# Editing a minibinder against DksA

An aspartate on a loop of the target stands out at this site, facing a serine and arginines from the binder. The target is DksA, an RNA polymerase-binding transcription factor from Pseudomonadota, and the binder is a 94-residue minibinder. Every structure and every verdict on binding here comes from computation, and none is measured.

Target sequence: MDKDTLQAREKIFKKMLLSELQEVENIAQKTLEDRAPVELDQQAVGRLSRMDAMQQQSMEKAKQVRRIERIKLINSALKRLEAGDYGFCLNCDAHISNGRLKLDPTFSLCIDCAR

Starting design: GPEERAILEEILEKAEAALELLERLERASDPEERDKIKRQVQKILAEVAAAGAPERLLPYVKQLQRPPENGEIKVPSPDRVRFFIELIRAELAQ

Computed backbone of the complex, before any changes:
């Protein structure tokens, strides 16, 4: 008889998802200028320094792409919670183990289907 | 209340019957037997959907319905029905 465990489990995963969503969104906002176009000073900055700055901007843009993908995964998991669909494999409909969901609450496939 | 409890008890009984059929389906290899079992499960789960579950449970009831795919009858997994049964039992234990 596990009403408290069932409701508590969904609240835990929802809290994990909302917490990470806020964190990823905060990081994306705080690093906005790191992704801004690099302003290339003329002769005051050496050629290697300009190349380093452009490489840093490219790396930060790649990090933002990953953050955007993570946000999509989190929002998809939150929608599954709302629809009564959370914790079931999208491929085979088997339950995704609690241990697997504790590792990453955005997982949408059981371990067998994820291979 | 007493009316909601009676509805939940009806839903539980039907869900338990559907689970038993789904467990038989896992062991069945004959296509005609499998189709017969799927039709029985579909009928029972349609009755669950029509039983008048409280609004807070409707998303979970909806997830028991599987639209046909490529003209084939679809049924939920045994795990999904087990989860649903646990949910209904928790409601009744209140």
């Amino acid at each position: 008889m596990d009403k408290d465990t069932l409701q508590a489990r969904e609240k835990i995963f929802k809290k994990m998802l909302l917490s990470e969503l806020q964190e990823v969104e905060n990081i994306a906002q705080k690093t906005l200028e790191d992704r801004a176009p690099v302003e290339l000073d003329q002769q005051a900055v050496g050629r290697l320094s300009r190349m380093d700055a452009m490489q840093q901007q490219s790396m930060e843009k790649a990090k933002q792409v990953r953050r955007i993908e993570r946000i999509k995964l989190i929002n998809s998991a939150l929608k599954r919670l709302e629809a009564g669909d959370y914790g079931f494999c999208l491929n085979c409909d088997a339950h995704i183990s609690n241990g697997r969901l504790k590792l990453d609450p955005t997982f949408s496939l059981c371990i067998d289907c994820a291979r | 209340g007493p009316e909601e409890r009676a509805i939940l008890e009806e839903i539980l009984e039907k869900a338990e019957a559907a689970l038993e059929l789904l467990e038989r389906l896992e062991r069945a290899s004959d296509p005609e037997e499998r189709d017969k079992i799927k039709r029985q499960v579909q009928k029972i789960l349609a009755e669950v959907a029509a039983a008048g579950a409280p609004e807070r449970l409707l998303p979970y009831v909806k997830q028991l319905q599987r639209p046909p795919e490529n003209g084939e009858i679809k049924v939920p997994s045994p795990d999904r029905v087990r989860f649903f049964i646990e949910l209904i039992r928790a409601e009744l234990a209140q």

That aspartate is D93. The target's site also includes acidic E10 and D85, hydrophobic L6 and F88, and the ring of H95. Each edit is made to the binder in the working design, the best one so far, which is initially the starting design.

## Y60L

Binder Y60, on helix 3, hydrogen bonds to target E10 and rests against target G84. What happens with leucine here?

The design is predicted to bind far more weakly, and no reliable pose emerges. Leucine is hydrophobic but has neither ring nor hydroxyl, so it probably cannot span the same part of the target.

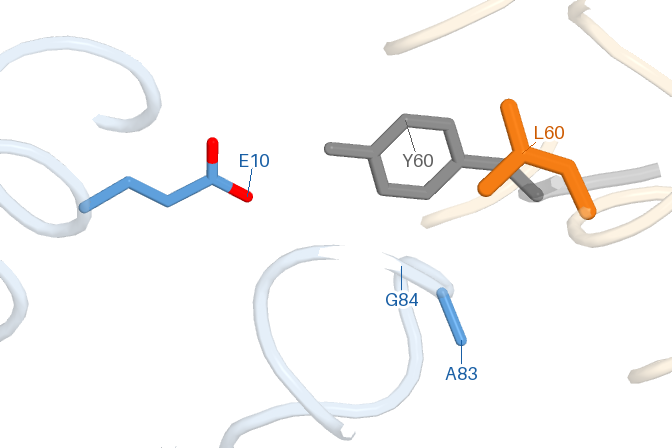
Y60L beside target E10, A83 and G84, with the old side chain gray, the new one orange and target residues blue. In every panel, a dashed line is a polar contact in that particular model; a bond that most other predictions lack is treated as absent in the text.

## R80K

On helix 4, binder R80 forms salt bridges with target D85 and D93 and lies against target F88. How does lysine compare?

It is predicted to be very damaging, leaving the binder's placement uncertain. The positive charge remains, which suggests that arginine's broad, flat guanidinium group is needed to link the aspartates.

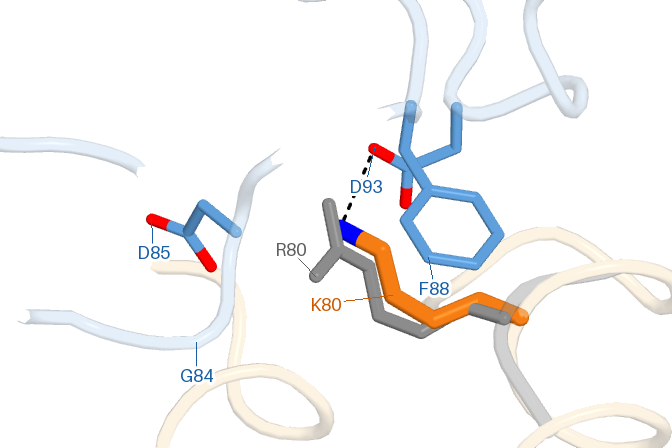
R80K with target G84, D85, F88 and D93.

## R80S

What if serine replaces binder R80 amid target D85, D93 and F88?

This design is expected to be a much weaker binder, with no dependable model of its complex. Serine is short and neutral, so it presumably loses both reach and electrostatic attraction.

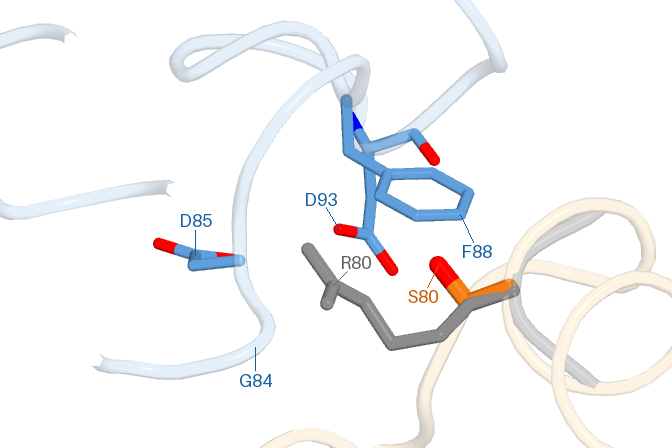
R80S laid onto the earlier design's pose, near target G84, D85, F88 and D93.

## F83H

Binder F83, on helix 4, nestles against target L6 and F88. What does a smaller, more polar ring do?

Histidine is predicted to be tolerated, with binding about unchanged, and the working design keeps phenylalanine. The new ring still touches target F88 and trades L6 for H95, an exchange that may roughly balance.

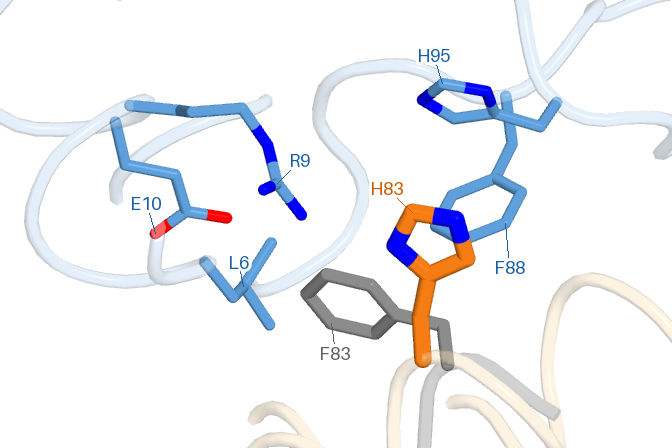
F83H among target L6, R9, E10, F88 and H95.

## Y60P

How does proline fare in place of binder Y60, the partner of target E10 and G84?

The edit is predicted to weaken binding greatly, and the binder finds no convincing position. Like leucine, proline cannot donate a side-chain hydrogen bond to target E10, and it may also distort helix 3.

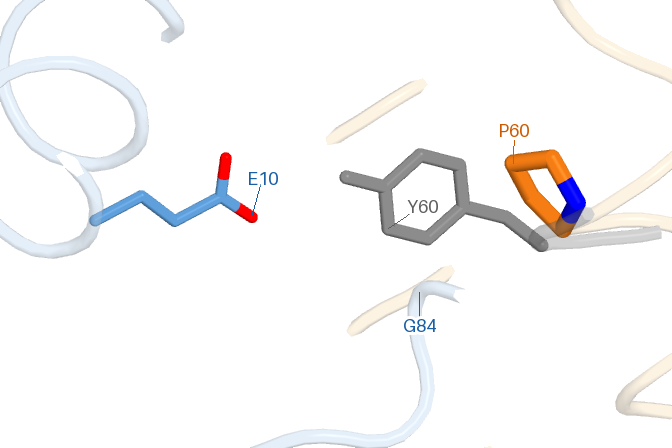
Y60P next to target E10 and G84.

## S77R

Binder S77 sits in a loop against target D93, with hydrogen bonds involving the backbone and side chain of each. What follows if it becomes arginine?

Much weaker binding is predicted, without a trustworthy pose. A positive charge generally complements aspartate, but arginine is probably too large for this close fit.

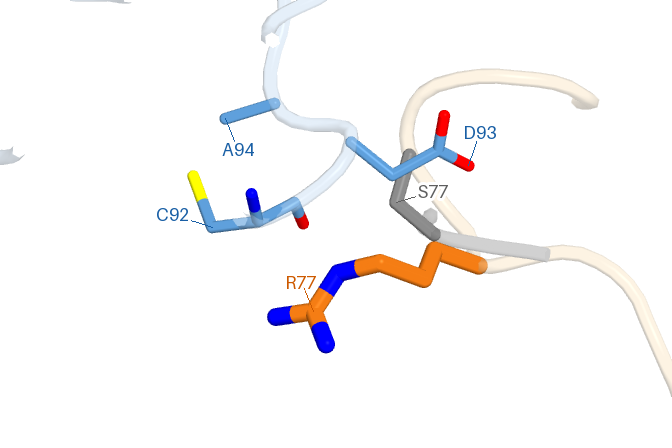
S77R alongside target C92, D93 and A94.

## R66M

Binder R66, another loop residue, makes a salt bridge with target D93. What is the effect of methionine?

The design is expected to be a far weaker binder, and its contacts cannot be assigned reliably. Methionine retains much of the length but none of the charge, pointing to the lost salt bridge as the likely cause.

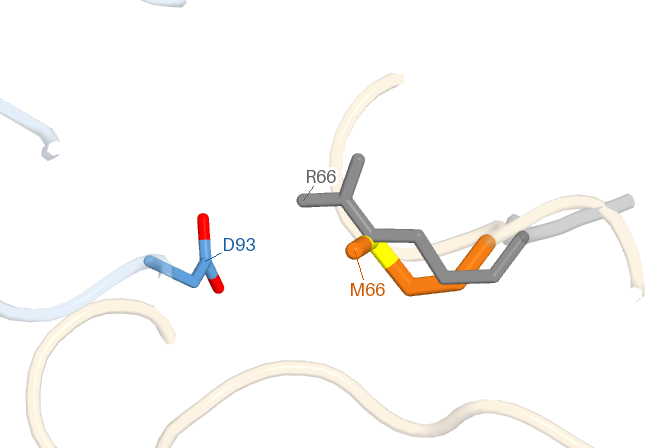
R66M with target D93.

## S77V

What does valine do in place of binder S77, which is hydrogen bonded to target D93?

It is predicted to be severely damaging, and the pose is unresolved. Valine and arginine both add bulk and remove the hydroxyl, so this position seems to need a small hydrogen-bonding side chain.

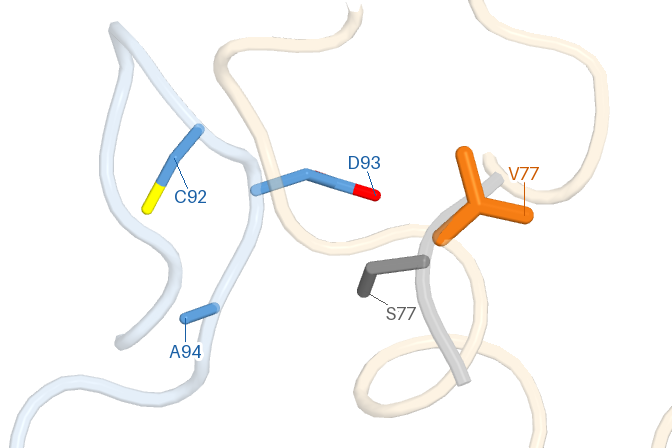
S77V laid onto the earlier design's pose, beside target C92, D93 and A94.

## F83Y

Tyrosine adds a hydroxyl to binder F83, the ring against target L6 and F88. How does binding respond?

The edit is predicted to strengthen binding, and it joins the working design. Binder Y83 preserves the packing and adds a hydrogen bond to target E10. The gain probably comes from reaching a polar partner without giving up hydrophobic contact.

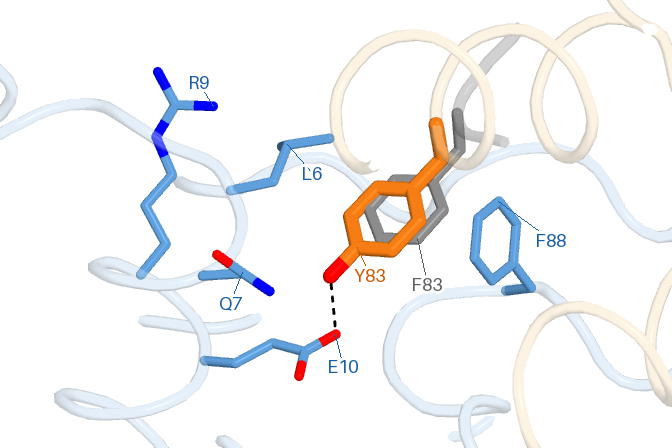
F83Y among target L6, Q7, R9, E10 and F88.

## Q63V

Binder Q63, on helix 3, hydrogen bonds to the backbone of target A83 and lies along target G84 and D85. What changes with valine?

The design is predicted to bind more weakly than the working design, so glutamine stays. Valine touches only target D85, while binder R80 gains packing against target D93. That apparently does not make up for the lost backbone hydrogen bond.

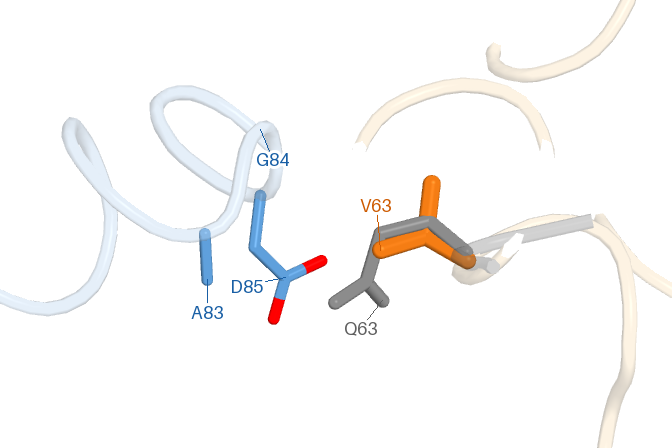
Q63V facing target A83, G84 and D85.

## D79E

On helix 4, binder D79 touches target H95 and hydrogen bonds to its backbone. What if the side chain grows by one carbon?

Glutamate is predicted to weaken binding sharply. It rests against target A94 and loses its hold on target H95. Since the charge is the same, the longer chain probably misplaces the carboxylate.

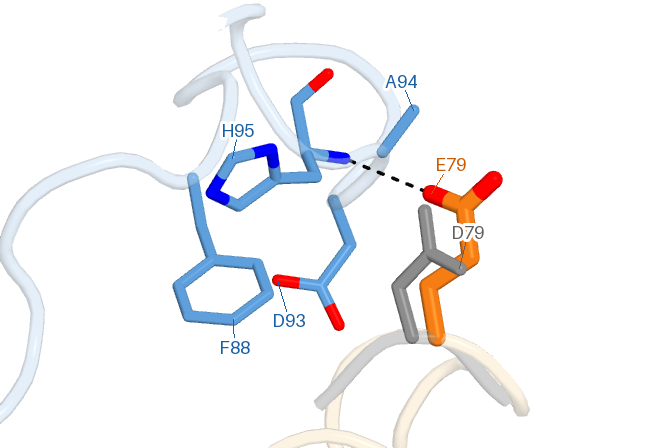
D79E with target F88, D93, A94 and H95.

## Y83R

Binder Y83 now contacts target L6 and F88 and hydrogen bonds to target E10. How does arginine fare there?

A far weaker binder is expected, and no credible pose is found. Arginine could in principle pair with target E10, but the results for phenylalanine, histidine and tyrosine suggest that this spot favors an aromatic ring.

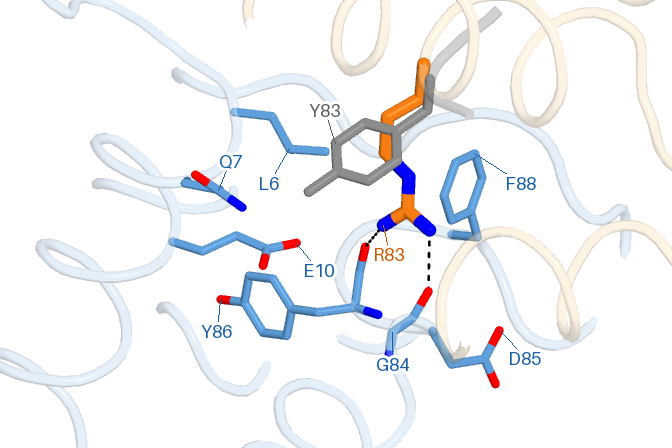
Y83R amid target L6, Q7, E10, G84, D85, Y86 and F88.

## Q63L

What happens when leucine replaces binder Q63, which bonds to the backbone of target A83 and touches target G84 and D85?

The edit is predicted to be highly damaging. Leucine keeps the packing but loses the hydrogen bond. Elsewhere, binder P59 and L87 lose contact with target A83 and Q7 respectively, and binder Y60 loses its bond to target E10. Binder R80 and A90 gain packing against target D93 and D2, while binder R56 approaches the similarly charged target K3. Glutamine's amide, absent from both leucine and valine, may help seat the binder.

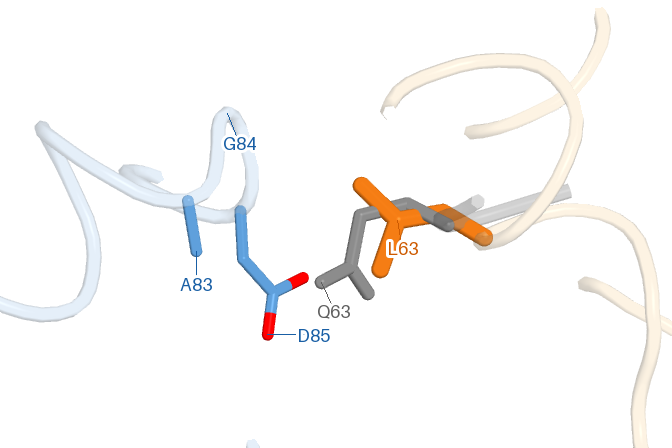
Q63L beside target A83, G84 and D85.

## R80L

Binder R80 pairs with target D85 and D93 while touching target F88. What does a hydrophobic replacement do?

With leucine, the design is predicted to bind much more weakly, and its orientation is uncertain. Leucine might suit target F88, but like lysine and serine it probably cannot reproduce arginine's bridging of the aspartates.

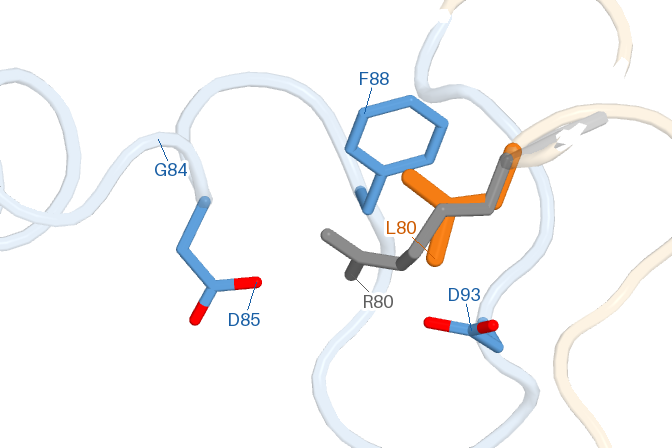
R80L laid onto the earlier design's pose, with target G84, D85, F88 and D93.

## A90E

Binder A90, on helix 4, makes no consistent contact with the target. What comes of placing glutamate there?

The design is predicted to bind far more tightly and becomes the working design. Binder E90 lies against target T5 and L6 and hydrogen bonds to the L6 backbone. Binder E91 also gains a hydrogen bond to target Q7, and binder Y60 and Y83 gain packing against target E10 and H95 respectively. Backbone NH groups at the start of a helix often lack partners, so the carboxylate may cap the target's helix and steady the wider interface.

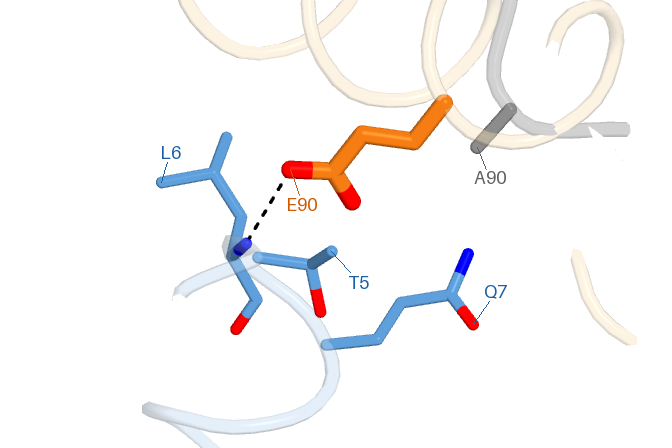
A90E near target T5, L6 and Q7.

## D79Q

In this working design, binder D79 touches target A94 and H95 and bonds to the H95 backbone. How does glutamine compare?

It is predicted to weaken binding, so aspartate remains. Glutamine only grazes target F88, D93, A94 and H95. Both longer replacements, charged and neutral, lose the backbone bond, which suggests that aspartate's length matters.

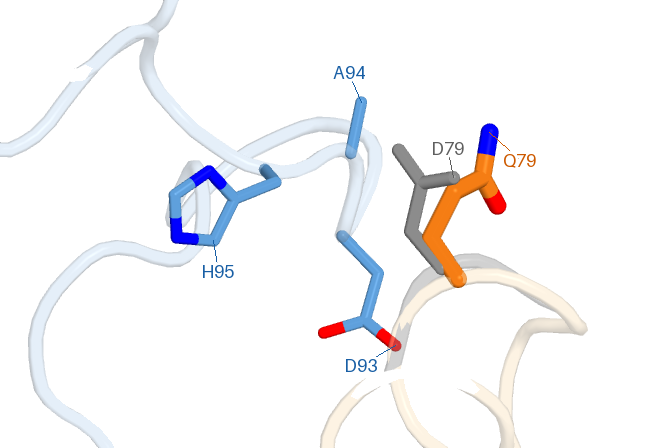
D79Q alongside target D93, A94 and H95.

## F83Y+A90E

The best design overall carries F83Y+A90E. It is expected to be a far stronger binder than the starting design, and its interface is modelled with confidence.

Final design: GPEERAILEEILEKAEAALELLERLERASDPEERDKIKRQVQKILAEVAAAGAPERLLPYVKQLQRPPENGEIKVPSPDRVRYFIELIREELAQ

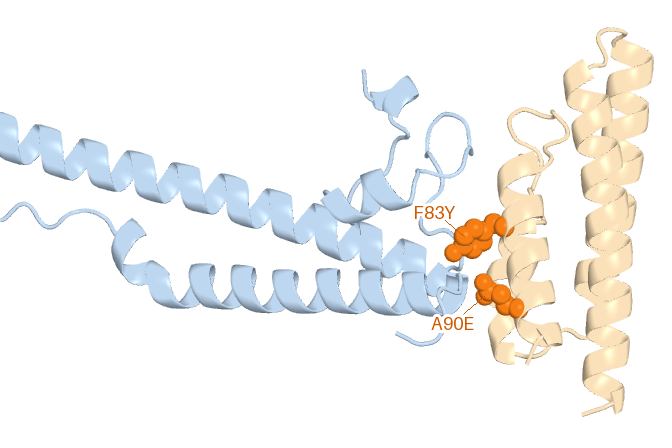
The whole final complex, with the target pale blue, the binder pale orange and the side chains changed by F83Y+A90E as orange spheres.

What does this target want from a binder?

Around target D93, the predictions favor arginine at binder positions 66 and 80, the latter also reaching target D85 and F88, and a small serine at 77. They also favor side chains that hydrogen bond to the target's backbone: binder Q63 to target A83, binder D79 to target H95, and binder E90 to target L6. Tyrosines at binder positions 60 and 83 combine ring packing with hydrogen bonds to target E10.

The predictions argue against removing either arginine, enlarging binder S77, lengthening binder D79, making binder Q63 hydrophobic, or giving up the rings at 60 and 83. Even the charge-preserving edits R80K and D79E are predicted to be very damaging, so a side chain's shape and reach appear to matter here along with its charge.